# Substitutions in a nanobody against an SprT-like protein

The target is an SprT-like domain-containing protein from Verrucomicrobiota, possibly just one domain of it.

Target sequence: MRSQRTEASIQSMLECVFNKLKDWSVIWGYTLLPRTLNIEFIPAEDPDLGKCHFASNTVFLNASLLQSGKESLLLETLCHEAAHWMAFRRHGLGIESHGPEWEAYMRKAGFEPRAHYHDQ

Starting nanobody, numbered sequentially along the chain: QVQLQESGGGLVQPGGSLRLSCIASGRTASILVIGWFRQVPGKERTFVSGIFWKNGITYYVNSVKGRFTISRDRAKNTVYLQMNSLKPEDTAVYYCAALDRDDYKTYWGQGTQVTVSS

Folding the sequences together gives this model.
């Protein structure tokens, strides 16, 4: 009965996060992405679903996303913040944060560019 | 690689307590999350509890909330699971597991038996 899971494990969800970063690293043309970009978590009470801190090469994700049924939102939030990091690293901090550079990264990864999360 | 060694399992009566330990060694600097799974013979391993290594955020399955407490000592590279109010359904082999962000792998310990019998 290996196809039936009652509860998602944090490890399996995080393995999915890293597998997606690896996939996107190829699509985005920066194969060092999974080793360069740090992924950290912030408390579920934080009003933001995600944050990108450019100076430390870190994406912060809300710990509430590590729940069964939140996998798609987790990956979309990760993509949103990683796309910011990619756009700023490659094109500089003078670009518009939700501009065409960020939008291109989002679309290449298969997501519609949205400037705001569900719980913004 | 990360190597994990569990200890602290044993036989206890219902309502009793045990404290499991997991010592991490080897390439430990890139551990993102470490925690506990359990397995009853003939069934899949199931998640019990986890702790994010850097910031200490904790996670529990509903069936153990309020009874189990996960903690870590970063200086000793050790994670603990304090198990209180133990029930027969907590009987299992308990495995420590660590996710390494650098190689995308989860590393497993050898397991420690916890038996809760009335």

Nothing here is measured in a lab: the structures and the effects of the substitutions are all computed predictions.

## The loops around target F18

Step 1. What's the predicted binding verdict on L32F/Y104Q/T106F?

Result: Favorable, with stronger binding predicted, and this becomes the best design so far. In the binder's CDR1, L32 touches target L14 and F18, whereas F32 spans F18, I39 and F41, a hydrophobic patch suited to an aromatic ring. In CDR3, Q104 keeps the tyrosine's contact with target F18 and adds a hydrogen bond to K22. F106 trades the threonine's hydrogen bond to target E15 for packing against Q11 and E15.

The pose also shifts: binder V33 eases away from target L14, and binder F37 leaves target S9. No one substitution can take the credit.

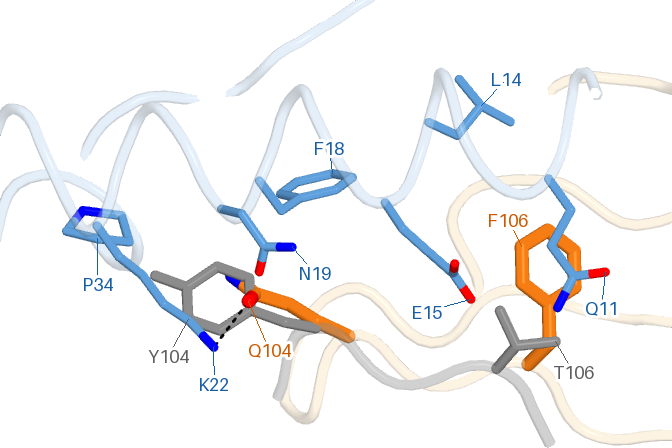
Y104Q/T106F near target Q11, E15, F18 and K22, with old side chains gray, new ones orange and target residues blue. Each close-up shows one of several predicted models, with close polar atoms joined by dashes; the text follows the consensus of the predictions, so the two can differ.

Step 2. Is this binder predicted to be improved by F32V/F52L/F106L?

Result: It appears not; predicted binding worsens sharply. All three rings lie against the target, including F52 in CDR2, which rests on target F41 and L66. With smaller aliphatic side chains in their place, the binder has no reliable modelled position. Lost packing surface is a plausible cause.

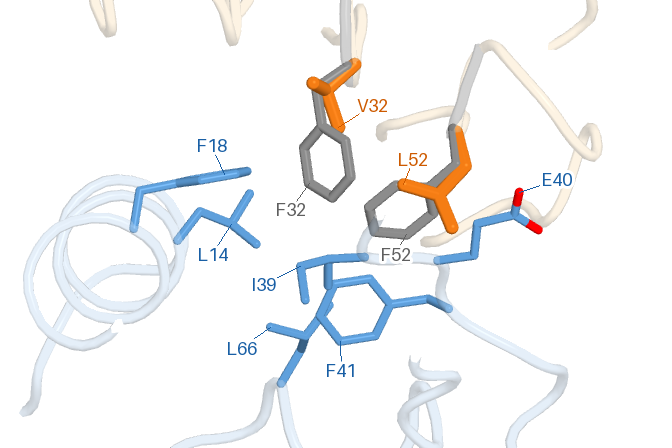
F32V/F52L laid onto the earlier design's pose, near target F18, I39, F41 and L66.

Step 3. Does the V33N/R101H variant hold on to the target more tightly in the model?

Result: Seemingly not; its predicted grip loosens greatly. V33 in CDR1 only grazes target L14, while R101 in CDR3 lies against target F18. The variant's placement is uncertain. Histidine may lack arginine's reach, or asparagine may unsettle CDR1, but the two effects cannot be separated.

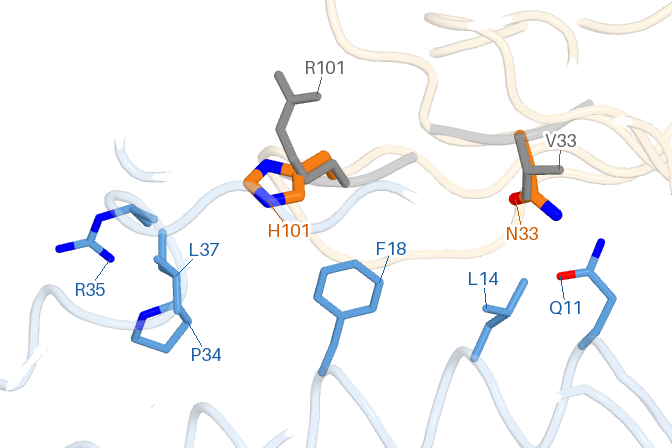
V33N/R101H near target L14, F18 and L37.

## Binder positions 106 and 52 and their partners

Step 4. Could you tell me whether F106L makes this a weaker or a stronger binder in the prediction?

Result: A much weaker one, as modelled. F106 rests on Q11 and E15 of a target helix, and leucine there is enough to leave the complex without a dependable pose. Hydrophobicity alone seems insufficient. A flat ring may cover these long polar side chains better than a branched chain does.

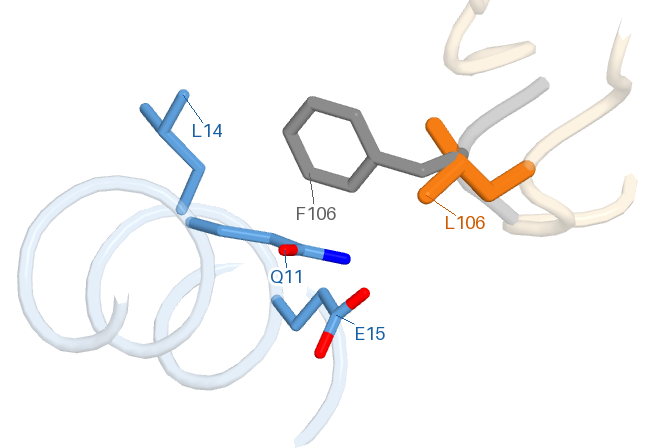
F106L near target Q11, L14 and E15.

Step 5. Is F52I a predicted upgrade over the best design so far?

Result: No, it's a large predicted downgrade. Binder F52 meets target F41 and L66, and with isoleucine no convincing arrangement emerges. Isoleucine is shorter and branches close to the backbone, so it probably cannot fill the same space against these hydrophobic partners.

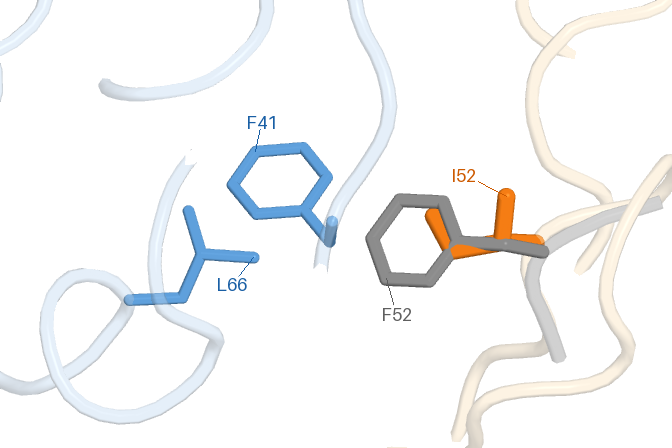
F52I near target F41 and L66.

Step 6. For predicted binding, is D100S/Q104R/F106Y an improvement or a regression?

Result: A large predicted regression. In CDR3, D100 has no consistent target contact, Q104 touches target F18 and hydrogen-bonds to K22, and F106 covers target Q11 and E15. The variant cannot be placed with confidence. Arginine could put a positive charge beside target K22, though that is only one possible explanation.

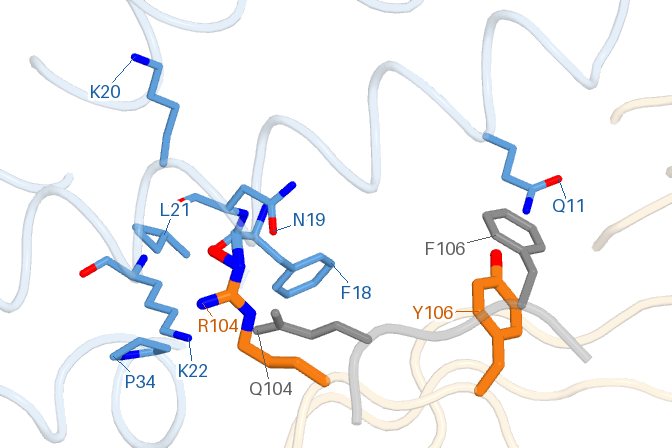
Q104R/F106Y near target Q11, F18 and K22.

Step 7. What's the computed verdict on F52V/L99I/Q104M?

Result: Unfavorable, with far weaker binding predicted. Valine removes much of the bulk facing target F41 and L66. Isoleucine reshapes CDR3 residue 99, which sits on target L14 and F18, and methionine lacks the amide that bonds to target K22. No trustworthy pose remains, and any of the three could contribute.

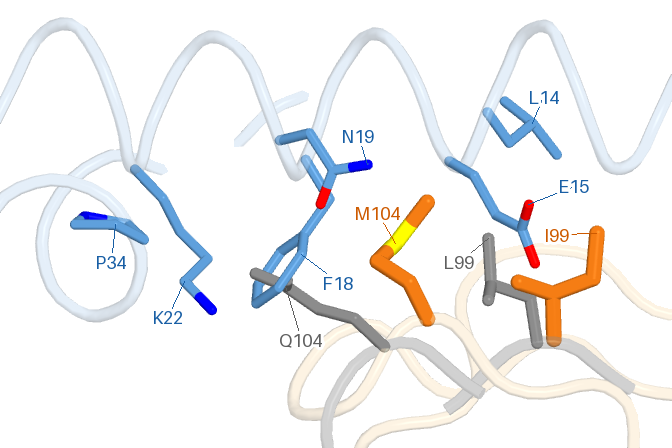
L99I/Q104M near target L14, F18 and K22.

Step 8. Does the prediction show this binder improved by F32V/K54R/F106H?

Result: It appears not; modelled binding worsens greatly. K54 in CDR2 forms a salt bridge with target E40, and arginine retains the charge for it. However, the variant also gives up both phenylalanines gained in step 1, and its pose is unresolved, so little is learned about arginine itself.

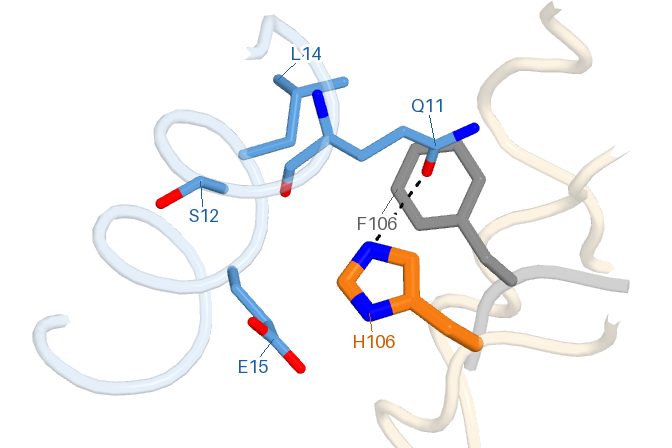
F106H near target Q11, L14 and E15.

Step 9. Is the F32L/F52Y/F106N variant expected to hold the target more tightly?

Result: Seemingly not; its expected grip is far looser. Binder position 32 returns to its starting leucine, position 52 gains a hydroxyl near hydrophobic target F41 and L66, and position 106 loses its ring over target Q11 and E15. With no firm placement to inspect, the cost of each is unknown.

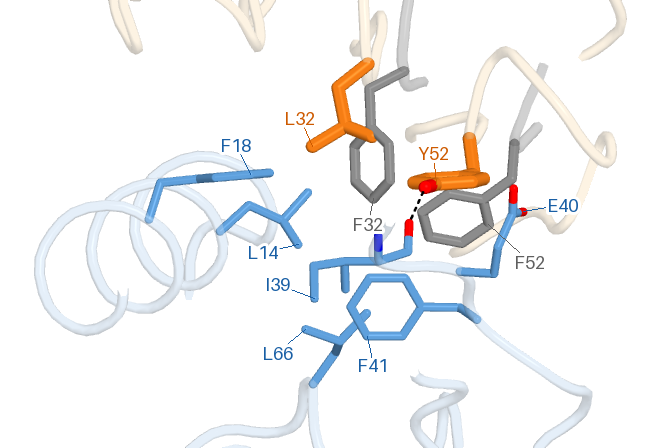
F32L/F52Y near target F18, I39, F41 and L66.

Step 10. Could you tell me which way Q104Y/F106P moves predicted binding?

Result: Toward much weaker predicted binding, with no settled pose. Tyrosine, the starting residue at 104, replaces the glutamine that bonds to target K22. Proline removes the aromatic surface against target Q11 and E15 and restricts the backbone, which might distort the end of CDR3.

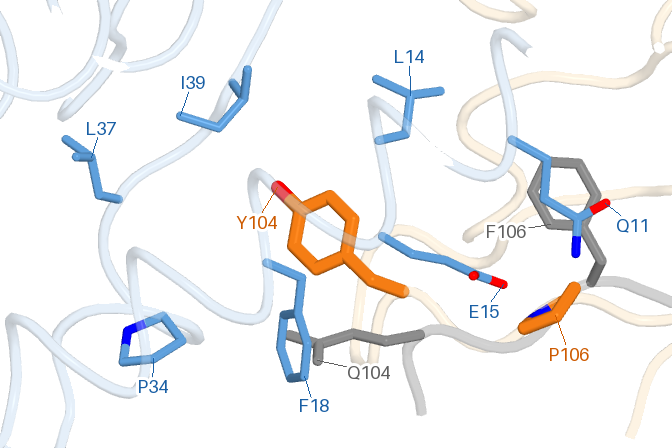
Q104Y/F106P near target Q11, E15 and F18.

Step 11. In the model, is F32M/F52W/F106K an upgrade over the best design so far?

Result: No, it's a steep predicted downgrade. The binder finds no clear seat on the target. Tryptophan may be too large beside target F41 and L66, and flexible methionine may cover target F18, I39 and F41 less well. Lysine could in principle pair with target E15, but that possibility does not rescue the combination.

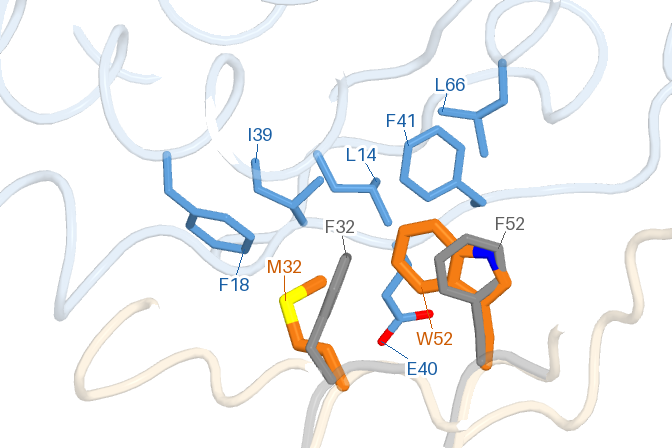
F32M/F52W laid onto the earlier design's pose, near target F18, I39, F41 and L66.

Step 12. Does F52M/Y59R/R101F come out as an improvement or a regression in computed binding?

Result: A severe computed regression. The binder's F52 touches target F41 and L66, its Y59 in CDR2 touches target I10, and its R101 touches target F18. The substituted design has no credible pose. Losing two CDR2 rings from hydrophobic contacts, one of them to a charged residue, may be responsible.

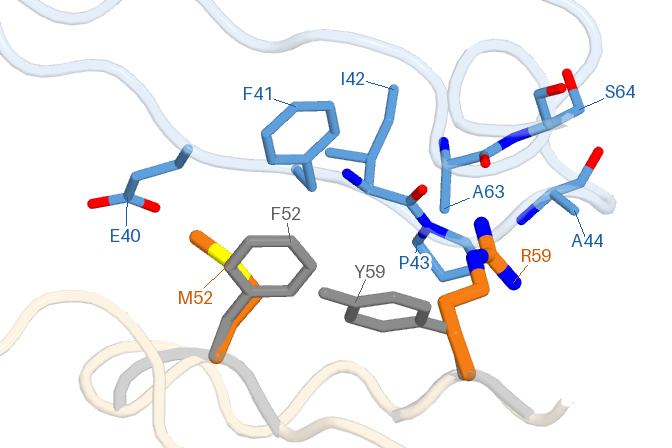
F52M/Y59R laid onto the earlier design's pose, near target F41, P43 and A63.

## CDR1 beside target L14 and F18

Step 13. What's the predicted verdict on F32H/I57L?

Result: Unfavorable, with much weaker binding expected. Histidine puts a smaller, more polar ring where F32 meets target F18, I39 and F41. Leucine changes the branching at CDR2 position 57, which lies against target I42 and P43. The docking becomes uncertain, and either substitution could be the cause.

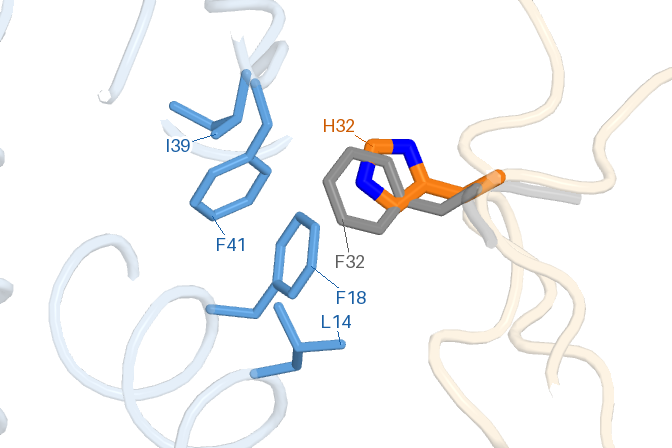
F32H laid onto the earlier design's pose, near target F18, I39 and F41.

Step 14. Is this binder's predicted affinity improved by V33T?

Result: It appears so, by a large margin, and this becomes the best design so far. Threonine, like valine, only brushes target L14, but binder F52 now packs against L14 as well. Threonine keeps valine's branched shape while adding a hydroxyl, which may help the neighboring loops settle. The contacts alone do not explain so large a gain.

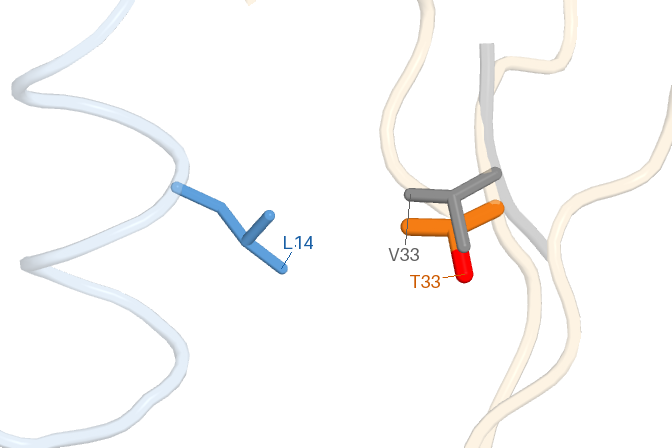
V33T beside target L14.

Step 15. Does the F32I variant hold on more tightly, as modelled?

Result: Seemingly not; its modelled grip loosens drastically. This substitution alone removes the binder's ring from target F18, I39 and F41, and the pose is no longer well defined. Isoleucine is hydrophobic too, so the patch probably favors phenylalanine's reach and flat shape.

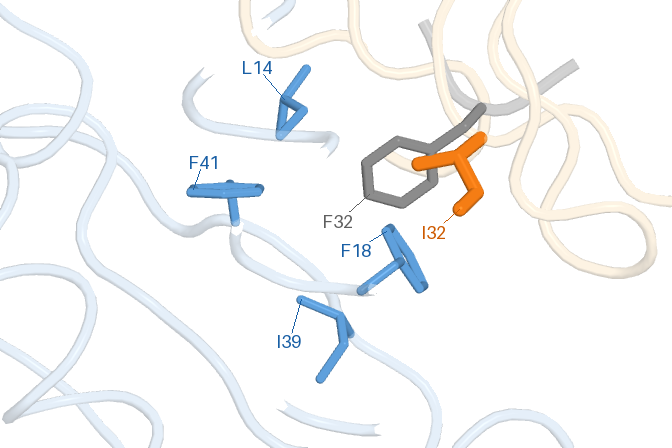
F32I near target L14, F18, I39 and F41.

## Contacts made by CDR3 and CDR2

Step 16. Could you tell me whether F106Y makes a stronger or a weaker predicted binder?

Result: A weaker predicted binder. Tyrosine still packs against target Q11 and E15, consistent with a ring suiting this spot. The unchanged contacts do not account for the decline, though the added hydroxyl may be awkward to accommodate.

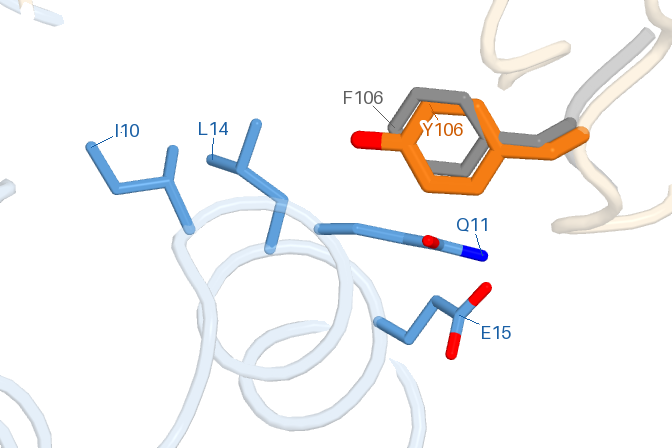
F106Y near target Q11, L14 and E15.

Step 17. Is R101L an upgrade over the best design so far for predicted binding?

Result: No, it's a predicted downgrade. Leucine keeps arginine's contact with target F18, but binder F52 loses target L14 and framework residue W108 loses target Q11. The long, charged arginine may help seat the binder in a way that supports packing elsewhere.

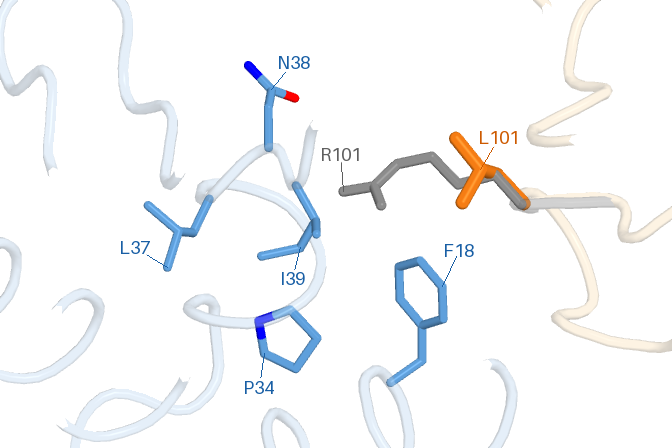
R101L near target F18, P34 and L37.

Step 18. In terms of modelled binding, is I57V/D100S an improvement or a regression?

Result: A predicted improvement, and it becomes the best design so far. Just before this step, binder I57 touches only target P43, whereas V57 touches both I42 and P43. The shorter side chain may let CDR2 sit closer. Neither aspartate nor serine at binder position 100 contacts the target consistently, so any effect there is probably indirect. The gain belongs to the pair.

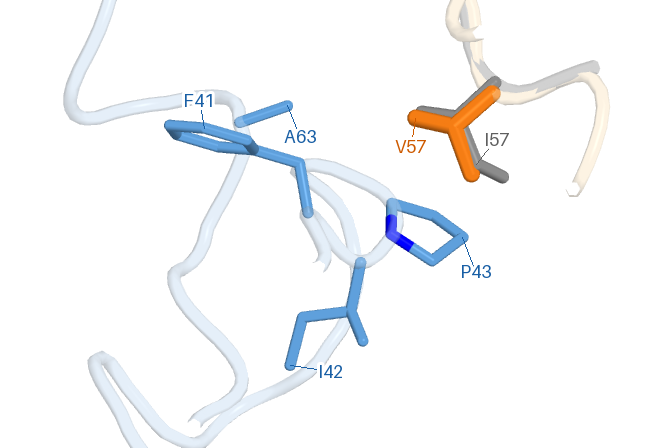
I57V near target F41, I42 and P43.

Step 19. What's the computed binding verdict on L99Y/R101H/F106R?

Result: Unfavorable, with far weaker binding predicted and no reliable pose. In the best design so far, L99 sits on target L14 and F18, R101 touches target F18 and hydrogen-bonds to the backbone of L37, and F106 covers target Q11, L14 and E15. Tyrosine may crowd the first site, histidine may fall short at the second, and arginine removes the ring from the third.

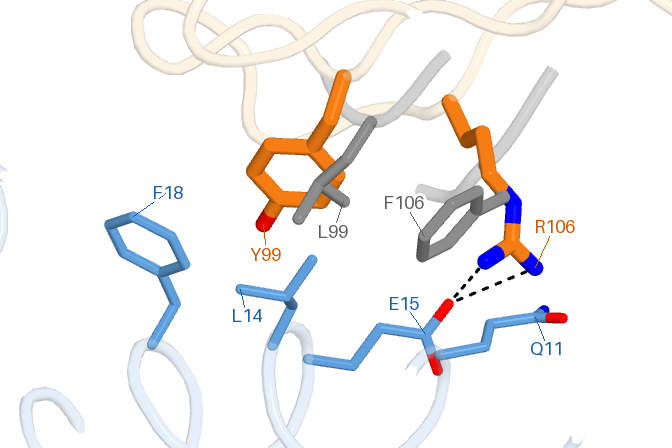
L99Y/F106R near target Q11, L14, E15 and F18.

## What this target wants from a binder

The best design overall carries L32F/V33T/I57V/D100S/Y104Q/T106F, from steps 1, 14 and 18. Its interface is confidently modelled, and its predicted binding is far better than that of the starting nanobody.

Final sequence: QVQLQESGGGLVQPGGSLRLSCIASGRTASIFTIGWFRQVPGKERTFVSGIFWKNGVTYYVNSVKGRFTISRDRAKNTVYLQMNSLKPEDTAVYYCAALSRDDQKFYWGQGTQVTVSS

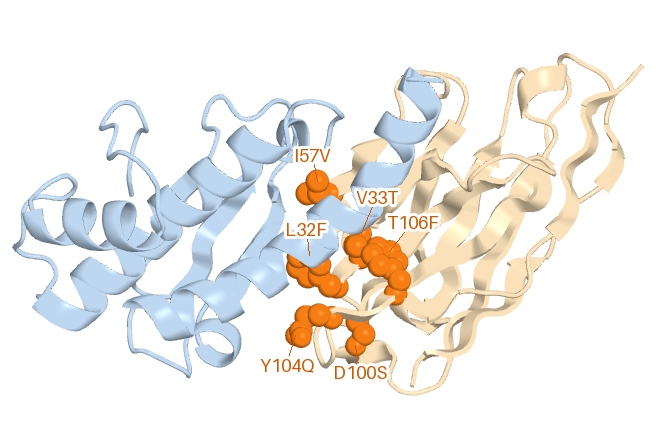
The whole final complex, with the target pale blue, the binder pale orange and side chains that differ from the start as orange spheres.

The predictions favor three binder phenylalanines: F32 on target F18, I39 and F41; F52 on target L14, F41 and L66; and F106 on target Q11, L14 and E15. Each is supported by a single substitution that does much worse. They also favor threonine over valine at binder position 33, despite its minimal contact, and arginine over leucine at 101, beside target F18 and the L37 backbone.

Other positions are supported only by combined substitutions or modelled contacts. Binder V57 offers a small branched side chain to target I42 and P43, and Q104 offers an amide to target K22. Binder K54 pairs with target E40, and N55 hydrogen-bonds to the target's F41 backbone. Binder Y59 and L99 add hydrophobic cover on target L14, while framework F37, F47 and W108 lie against target I10 or Q11.

Above all, the predictions argue against swapping the three rings for aliphatic side chains. Even similar-looking replacements, such as tyrosine at 106, can lower predicted binding.